# Fitting a nanobody to the strands of a DUF2807 protein

How does a binder grip a surface with few large side chains to hold? The target, a DUF2807 domain-containing protein from Flavobacteriales, presents strands rich in glycine, alanine, serine and threonine, bordered by charged residues. Burying this surface displaces water, so polar groups need new partners and nonpolar groups need a close fit.

Target sequence: MKTFCIITIFSLSLFSCAQETVRGNGNRITENRTINSNFNEVESAGAFDVIINEGPQNGKIKLEGDSNVLDKIEIELEGNTLVLRQKQGYNFFTNPGKVTITFQAKNLRSIGLSGSGTIIAHGTQTVEDFTVALSGSGDIDAKVSARNITSALSGSGNINLEGNSTTFKAGISGSGDIGGYDLKTKNADIGISGSGNVKITANGDLTGAIGGSGDIYYKGNPSKVNVTSGGSGDIIDAN

Starting nanobody: EVQLVESGGGVVQPGGSLRLSCVASRINISGNIMAWYRQTPGNQRDWLATILGEDITFYADSVKGRFTVSRDNAKNTVYLQMNSLRPEDTALYYCRDYSYIYWGQGTLVTVSS

Backbone model:
Amino acid sequence: MKTFCIITIFSLSLFSCAQETVRGNGNRITENRTINSNFNEVESAGAFDVIINEGPQNGKIKLEGDSNVLDKIEIELEGNTLVLRQKQGYNFFTNPGKVTITFQAKNLRSIGLSGSGTIIAHGTQTVEDFTVALSGSGDIDAKVSARNITSALSGSGNINLEGNSTTFKAGISGSGDIGGYDLKTKNADIGISGSGNVKITANGDLTGAIGGSGDIYYKGNPSKVNVTSGGSGDIIDAN
Amino acid sequence: EVQLVESGGGVVQPGGSLRLSCVASRINISGNIMAWYRQTPGNQRDWLATILGEDITFYADSVKGRFTVSRDNAKNTVYLQMNSLRPEDTALYYCRDYSYIYWGQGTLVTVSS
């Protein structure tokens, strides 16, 4: 372990532990890991490019990257959640080499991303309730068929969605973007705090609140539009 | 280590109220997407509520109108106010930080006469 913690005898002050920087060694490899159970939720924390191909789970996770970087990546099951993250005590040097993590799944009910990586989920996630969350500057792409979709974004990344729902809930804190006109919902409930944007196709009730300069763009023929803005943001008919 | 610690659970009669707390340590939850989940034996965790920013909140249909999520960033704490409790609300309640943080151990809520 290369983490240093300094404890001063005469005080209760704690210094933060130094993290070891991992510089990619240029030895790009493909590594396969095995997991023992199925999952229906995925959570990625790091600068990883995650590719989820549509298909039955087979317990195999493929990693591509510099060998010494891959050694510091954890892949774990926490209940029904597949968690992809870097080991505690390490920082990756972001300029060498890309980390790609590839596996099969279908009908995920939750996708979460923290950091600057990406998650691309191929195929339509057909579930009753779907949640997607992005904290940071990364990107999530997914196609979803659900009764309820809840989408939350903190930061400057993008959540790109297509498919259909009865109810779509979207919240942005920051300057990132959620949605797409290829996501067709009946009802939408949208909150924006900051300068990010939401795009949606809605054909029932469209409600929302904007607390900054971000915009809500809609297509479709909503039967009711009730959006309040406390700032300079607008609701825009983009038909 | 990074920890989320839930508290405030207990035994309450139907129609009663409880307020759960989730205190974070070694991370700053200000601005983070925070959520509450619950779990009954033999089932996976079910999403209940999400809070984002100061006032952006979402609720599962089963708890909308009865539960309120809130946060106090100065105390690094998220709350779940639970009103009009029913026997089916009996569960182990967890909070979650979507900024890639661990689950806590949960706090037990029992609603029984």

Numbering runs sequentially along each chain, without an antibody scheme. All structures and outcomes come from comparing computer predictions of the interface, and none is measured. Each variant is built on, and compared with, the best design so far, called the current lead.

## The outer end of CDR2

Binder I56 rests against target G191 and I192. What follows from changing I to V at position 56? The variant is less likely to bind, by the model. Valine keeps G191 but loses I192, probably because it is a carbon shorter. The binder's W47 and Y59 also lose contacts.

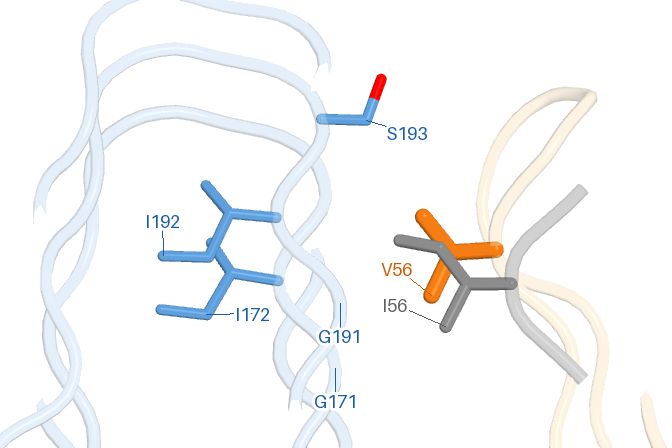
I to V at position 56 near target G191 and I192, with the old side chain gray, the new one orange and target residues blue. The close-ups each come from a single predicted structure, whose polar contacts are dashed; the discussion ignores those that don't recur across predictions.

What about a longer side chain at the same spot, with I to R at position 56? The model rates binding far less likely. It finds no reliable arrangement of the complex, so new contacts cannot be read. A flexible, charged side chain plausibly suits this nonpolar contact poorly. The starting design remains the current lead.

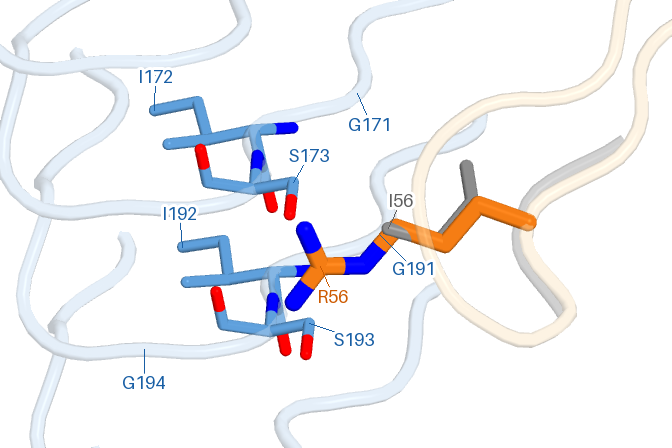
I to R at position 56, laid onto the earlier design's pose, near target G191, I192 and S193.

## CDR3 and the edge of CDR1

In the binder's CDR3, Y100 only grazes target S114. Does changing Y to S at position 100 matter? By the model, the variant is about as likely to bind. Serine grazes S114 too, suggesting that the ring contributes little. Tyrosine stays.

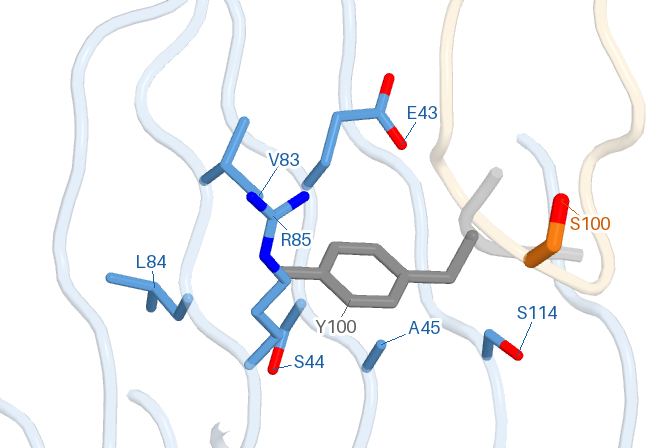
Y to S at position 100, near target A45, R85 and S114.

Binder Y98 lies against target A133, while binder I101 hardly reaches target E43. How does the pair Y to F at position 98 and I to V at position 101 fare? This variant is more likely to bind, by the model, and becomes the current lead. F98 keeps the A133 contact without a hydroxyl. V101 settles against target E43 and V83, and its backbone hydrogen-bonds to target R85. The loop may sit closer, but neither change is tested alone, so the credit cannot be divided.

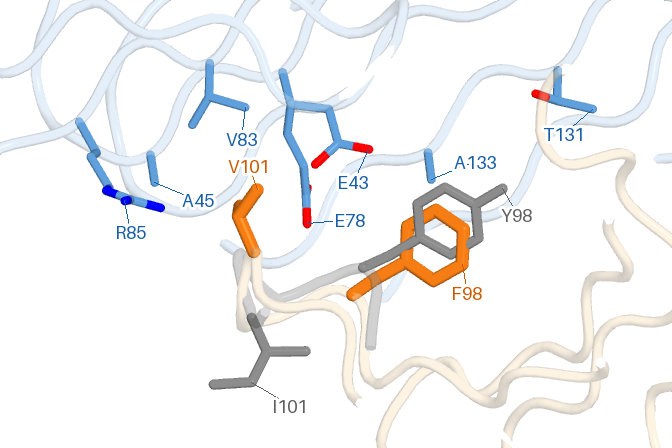
Y to F at position 98 and I to V at position 101, with target E43, V83, R85 and A133.

In CDR1, binder R26 touches target F15, away from the main site. What does R to Q at position 26 do? The modelled likelihood of binding is essentially unchanged. Glutamine makes no lasting contact with the target, so the F15 contact appears dispensable. The change is not kept.

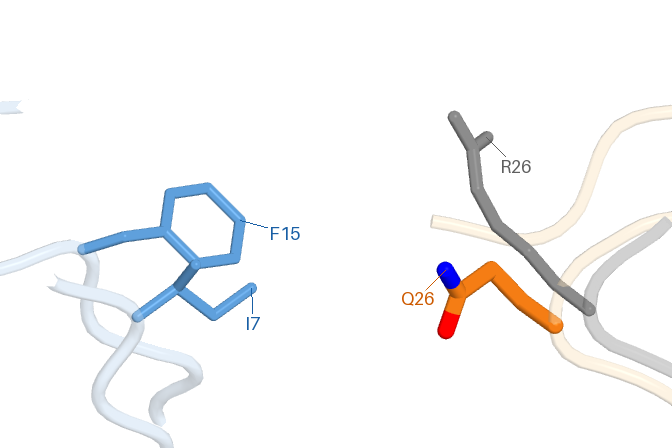
R to Q at position 26, near target I7 and F15.

Binder Y102 hydrogen-bonds to target Q88. What happens with Y to Q at position 102? The model finds the variant more likely to bind, and it becomes the current lead. Yet the new glutamine only brushes Q88. The contacts do not explain the gain, though they show that this hydrogen bond can be spared.

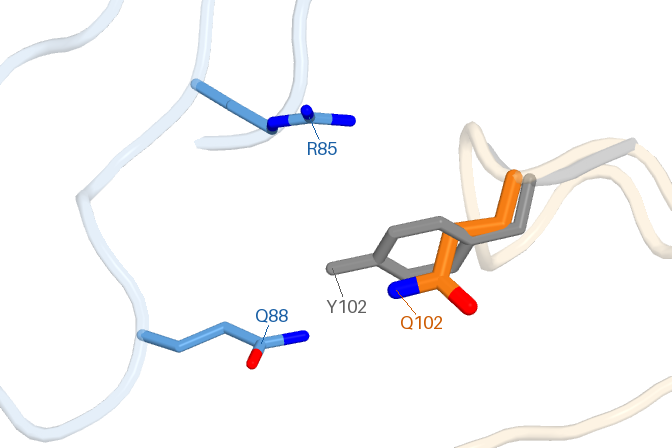
Y to Q at position 102, near target R85 and Q88.

## The central strands and their acidic border

Binder I33, in CDR1, lies across target A152, L153 and S154. How does I to Y at position 33 compare? Binding becomes far less likely, by the model. Tyrosine touches target A133 and A152 but loses L153 and S154, and the salt bridge from binder D61 to target R147 disappears. The ring probably cannot reproduce isoleucine's compact fit, and may shift the binder. Isoleucine stays.

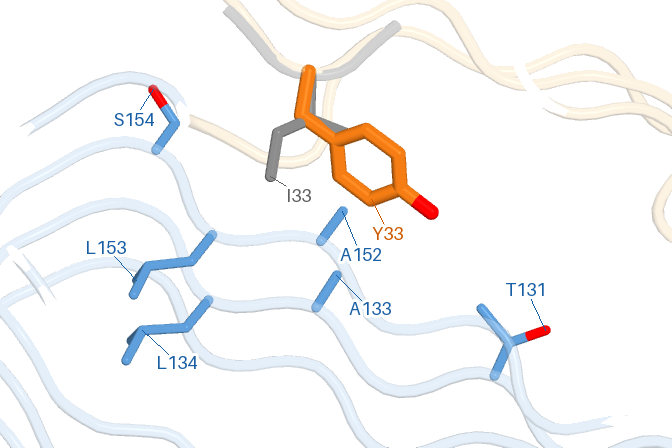
I to Y at position 33, with target A133, A152, L153 and S154.

Binder V101 now sits against target E43, V83 and R85. What comes of V to H at position 101? The variant is more likely to bind, by the model, and takes over as the current lead. Histidine hydrogen-bonds to target E43 and S114 and nestles against both, as well as A45. Its small ring can donate and accept hydrogen bonds, which seems to suit this polar patch. Other contacts shift too: binder I33 gains target A133, Q44 a hydrogen bond to target R109, and W47 a contact with target K169, while binder G31 loses its backbone bond to target S154.

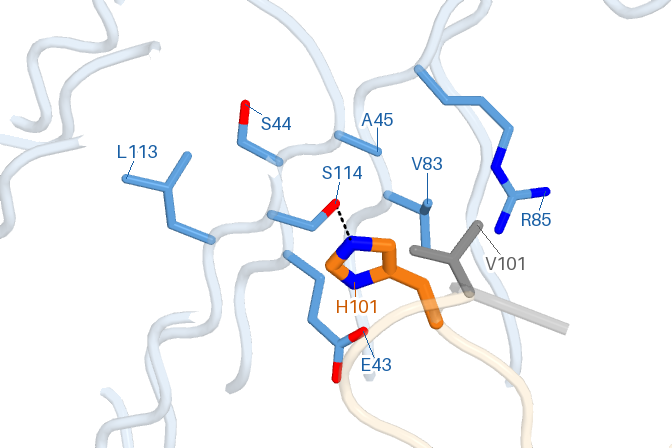
V to H at position 101, with target E43, A45, V83, R85 and S114.

Binder T50, in CDR2, makes only glancing contact with target T150. What is the effect of T to H at position 50? The model makes this variant far less likely to bind. Histidine skims target T131, T150 and A152 without gaining a firm contact. A bulky polar ring may crowd the space or be buried without a partner, though the contacts do not settle this. Threonine stays.

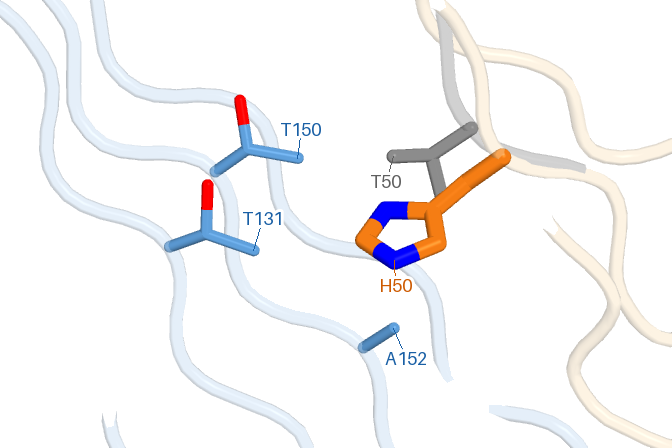
T to H at position 50, with target T131, T150 and A152.

Binder R96 forms salt bridges with target E41 and E43. Does R to K at position 96 make a difference? By the model, binding is about as likely as before, and arginine is retained. Lysine pairs with E43 alone, which apparently suffices. The contacts recently gained by binder I33, Q44 and W47 vanish here, as they do with histidine at position 50. Since losing them costs little here, they are a poor explanation for that variant's drop.

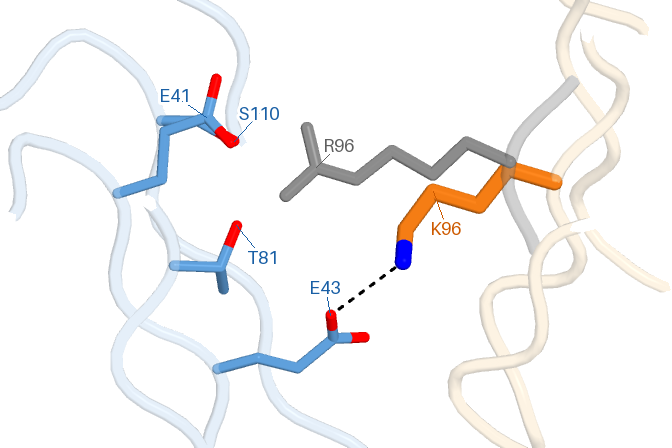
R to K at position 96, with target E41 and E43.

Binder H101 links target E43 and S114 through hydrogen bonds. How does another ring do, with H to Y at position 101? The variant is less likely to bind, by the model. Tyrosine lies along target E43, G112, L113 and S114 and bonds to the L113 backbone, but both of histidine's hydrogen bonds are gone. Its polar group probably reaches too far to replace them. Histidine stays.

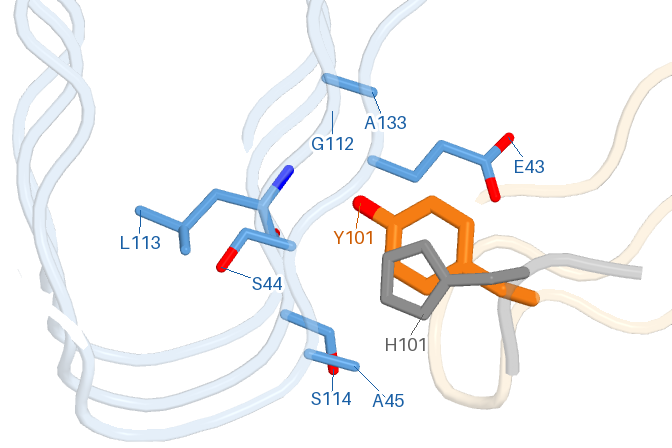
H to Y at position 101, with target E43, G112, L113 and S114.

In the current lead, binder F98 covers target T131 and A133. What results from F to W at position 98? The model judges binding less likely. Tryptophan keeps A133 but trades T131 for target E43 and G112. The larger ring may intrude where binder R96 and H101 engage E43. Phenylalanine stays.

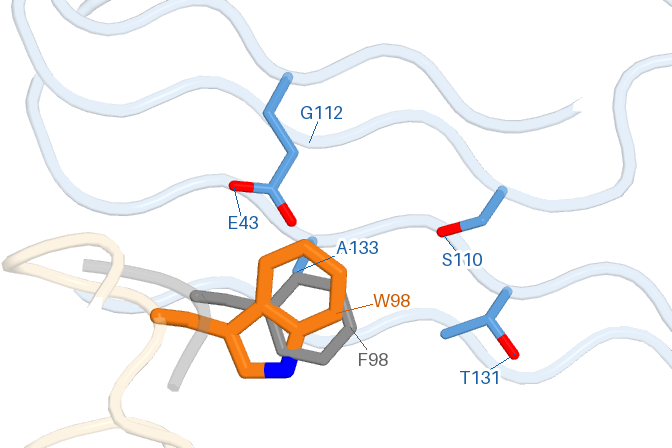
F to W at position 98, with target E43, G112, T131 and A133.

## The strands under CDR2 and CDR1

Binder F58 spreads over target T150, K169, A170, G171 and D189. What does F to S at position 58 bring? This variant is far less likely to bind, by the model, which cannot place it on the target with confidence. Glycine and alanine leave room for a ring to lie close to the strand, and serine presumably cannot cover that area. Phenylalanine is retained.

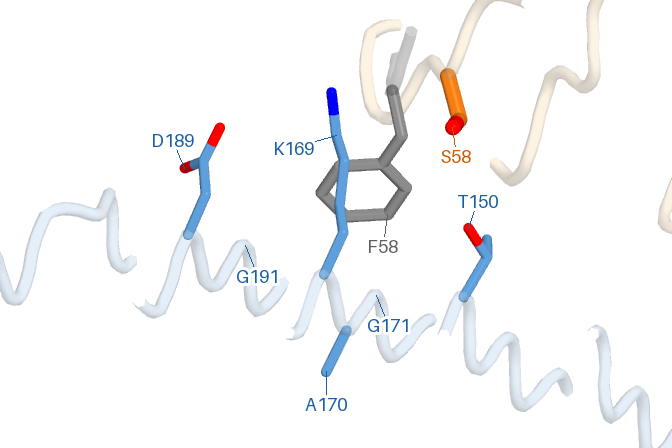
F to S at position 58, with target T150, K169, A170, G171 and D189.

Binder L52 contacts target A152, G171 and I172. Does the isomer swap L to I at position 52 register? The model rates the variant more likely to bind, making it the current lead. Isoleucine keeps A152 and G171 and gives up I172, so added contact is not the explanation. Branching nearer the backbone may steady the binder's strand or fit these small residues better.

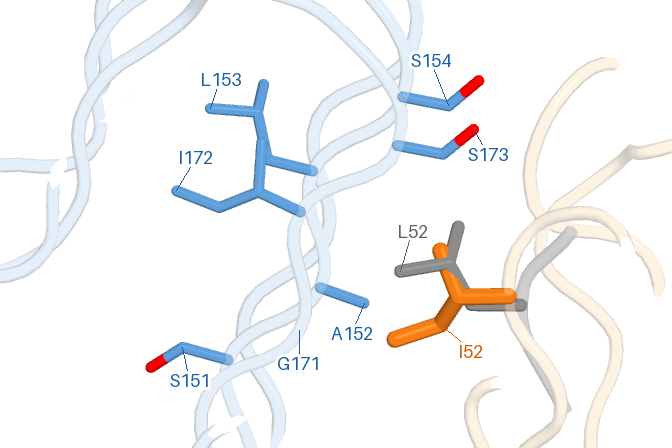
L to I at position 52, with target A152, G171 and I172.

Binder I56 still rests on target G191 and I192. How does the reverse swap, I to L at position 56, turn out? Binding is less likely, by the model, and isoleucine stays. Leucine touches target G171 and G191 but, like valine, misses I192. Together these variants suggest that the position needs isoleucine's particular reach and branching as well as its nonpolar character.

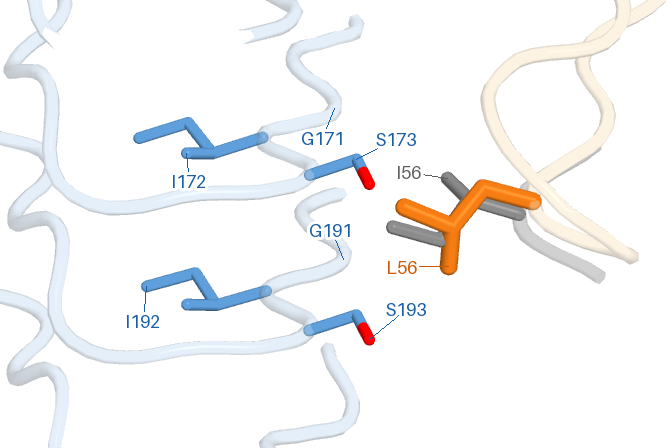
I to L at position 56, with target G171, G191 and I192.

Binder I33 now spans target A133, A152, L153 and S154. What happens with I to Q at position 33? By the model, the variant is far less likely to bind. Glutamine hydrogen-bonds to the backbone of target L134, but of the original contacts it keeps only A152. As with tyrosine, L153 and S154 are lost, and one new bond seems not to repay the lost nonpolar fit. The change is dropped.

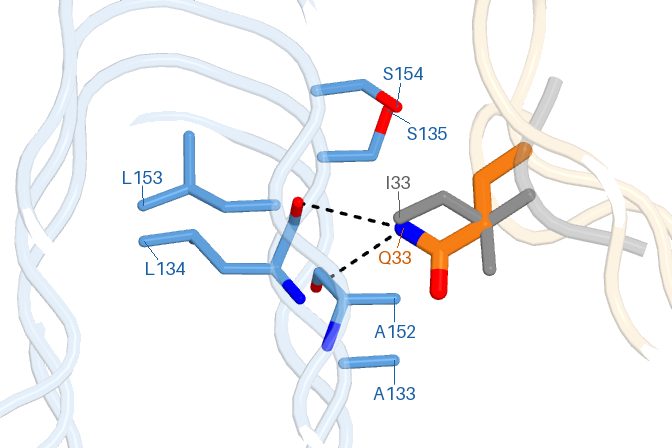
I to Q at position 33, with target A133, L134, A152, L153 and S154.

## What this surface asks of a binder

The best design carries I52, F98, H101 and Q102. The model places it confidently and finds it far more likely to bind than the starting nanobody.

Final sequence: EVQLVESGGGVVQPGGSLRLSCVASRINISGNIMAWYRQTPGNQRDWLATIIGEDITFYADSVKGRFTVSRDNAKNTVYLQMNSLRPEDTALYYCRDFSYHQWGQGTLVTVSS

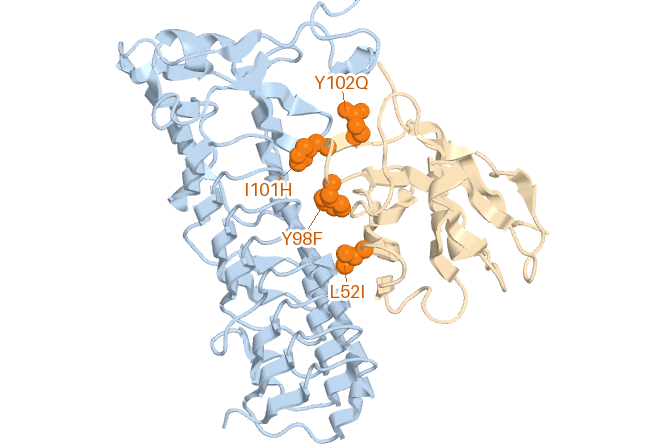
The final complex, with the target pale blue, the binder pale orange and side chains that differ from the start as orange spheres.

The predictions favor closely fitted nonpolar side chains over the target's small residues. Binder I33 belongs over target A152 to S154, I52 over A152 and G171, and I56 against G191 and I192. Binder F58 covers target K169 to G171, and F98 covers T131 and A133.

At the acidic border, they favor histidine at binder position 101, bonding to target E43 and S114, with arginine or lysine at position 96. Glutamine is preferred to tyrosine at position 102, for unclear reasons, while positions 26 and 100 tolerate the changes tried. Framework contacts, including binder Q44 and R45 with target R109, add to the modelled interface but are untested.

The predictions argue most strongly against tyrosine or glutamine at binder position 33, histidine at 50, arginine at 56 and serine at 58. They also disfavor valine or leucine at 56 and larger rings at 98 and 101. On this surface, a side chain's shape appears to matter more than how many residues it touches.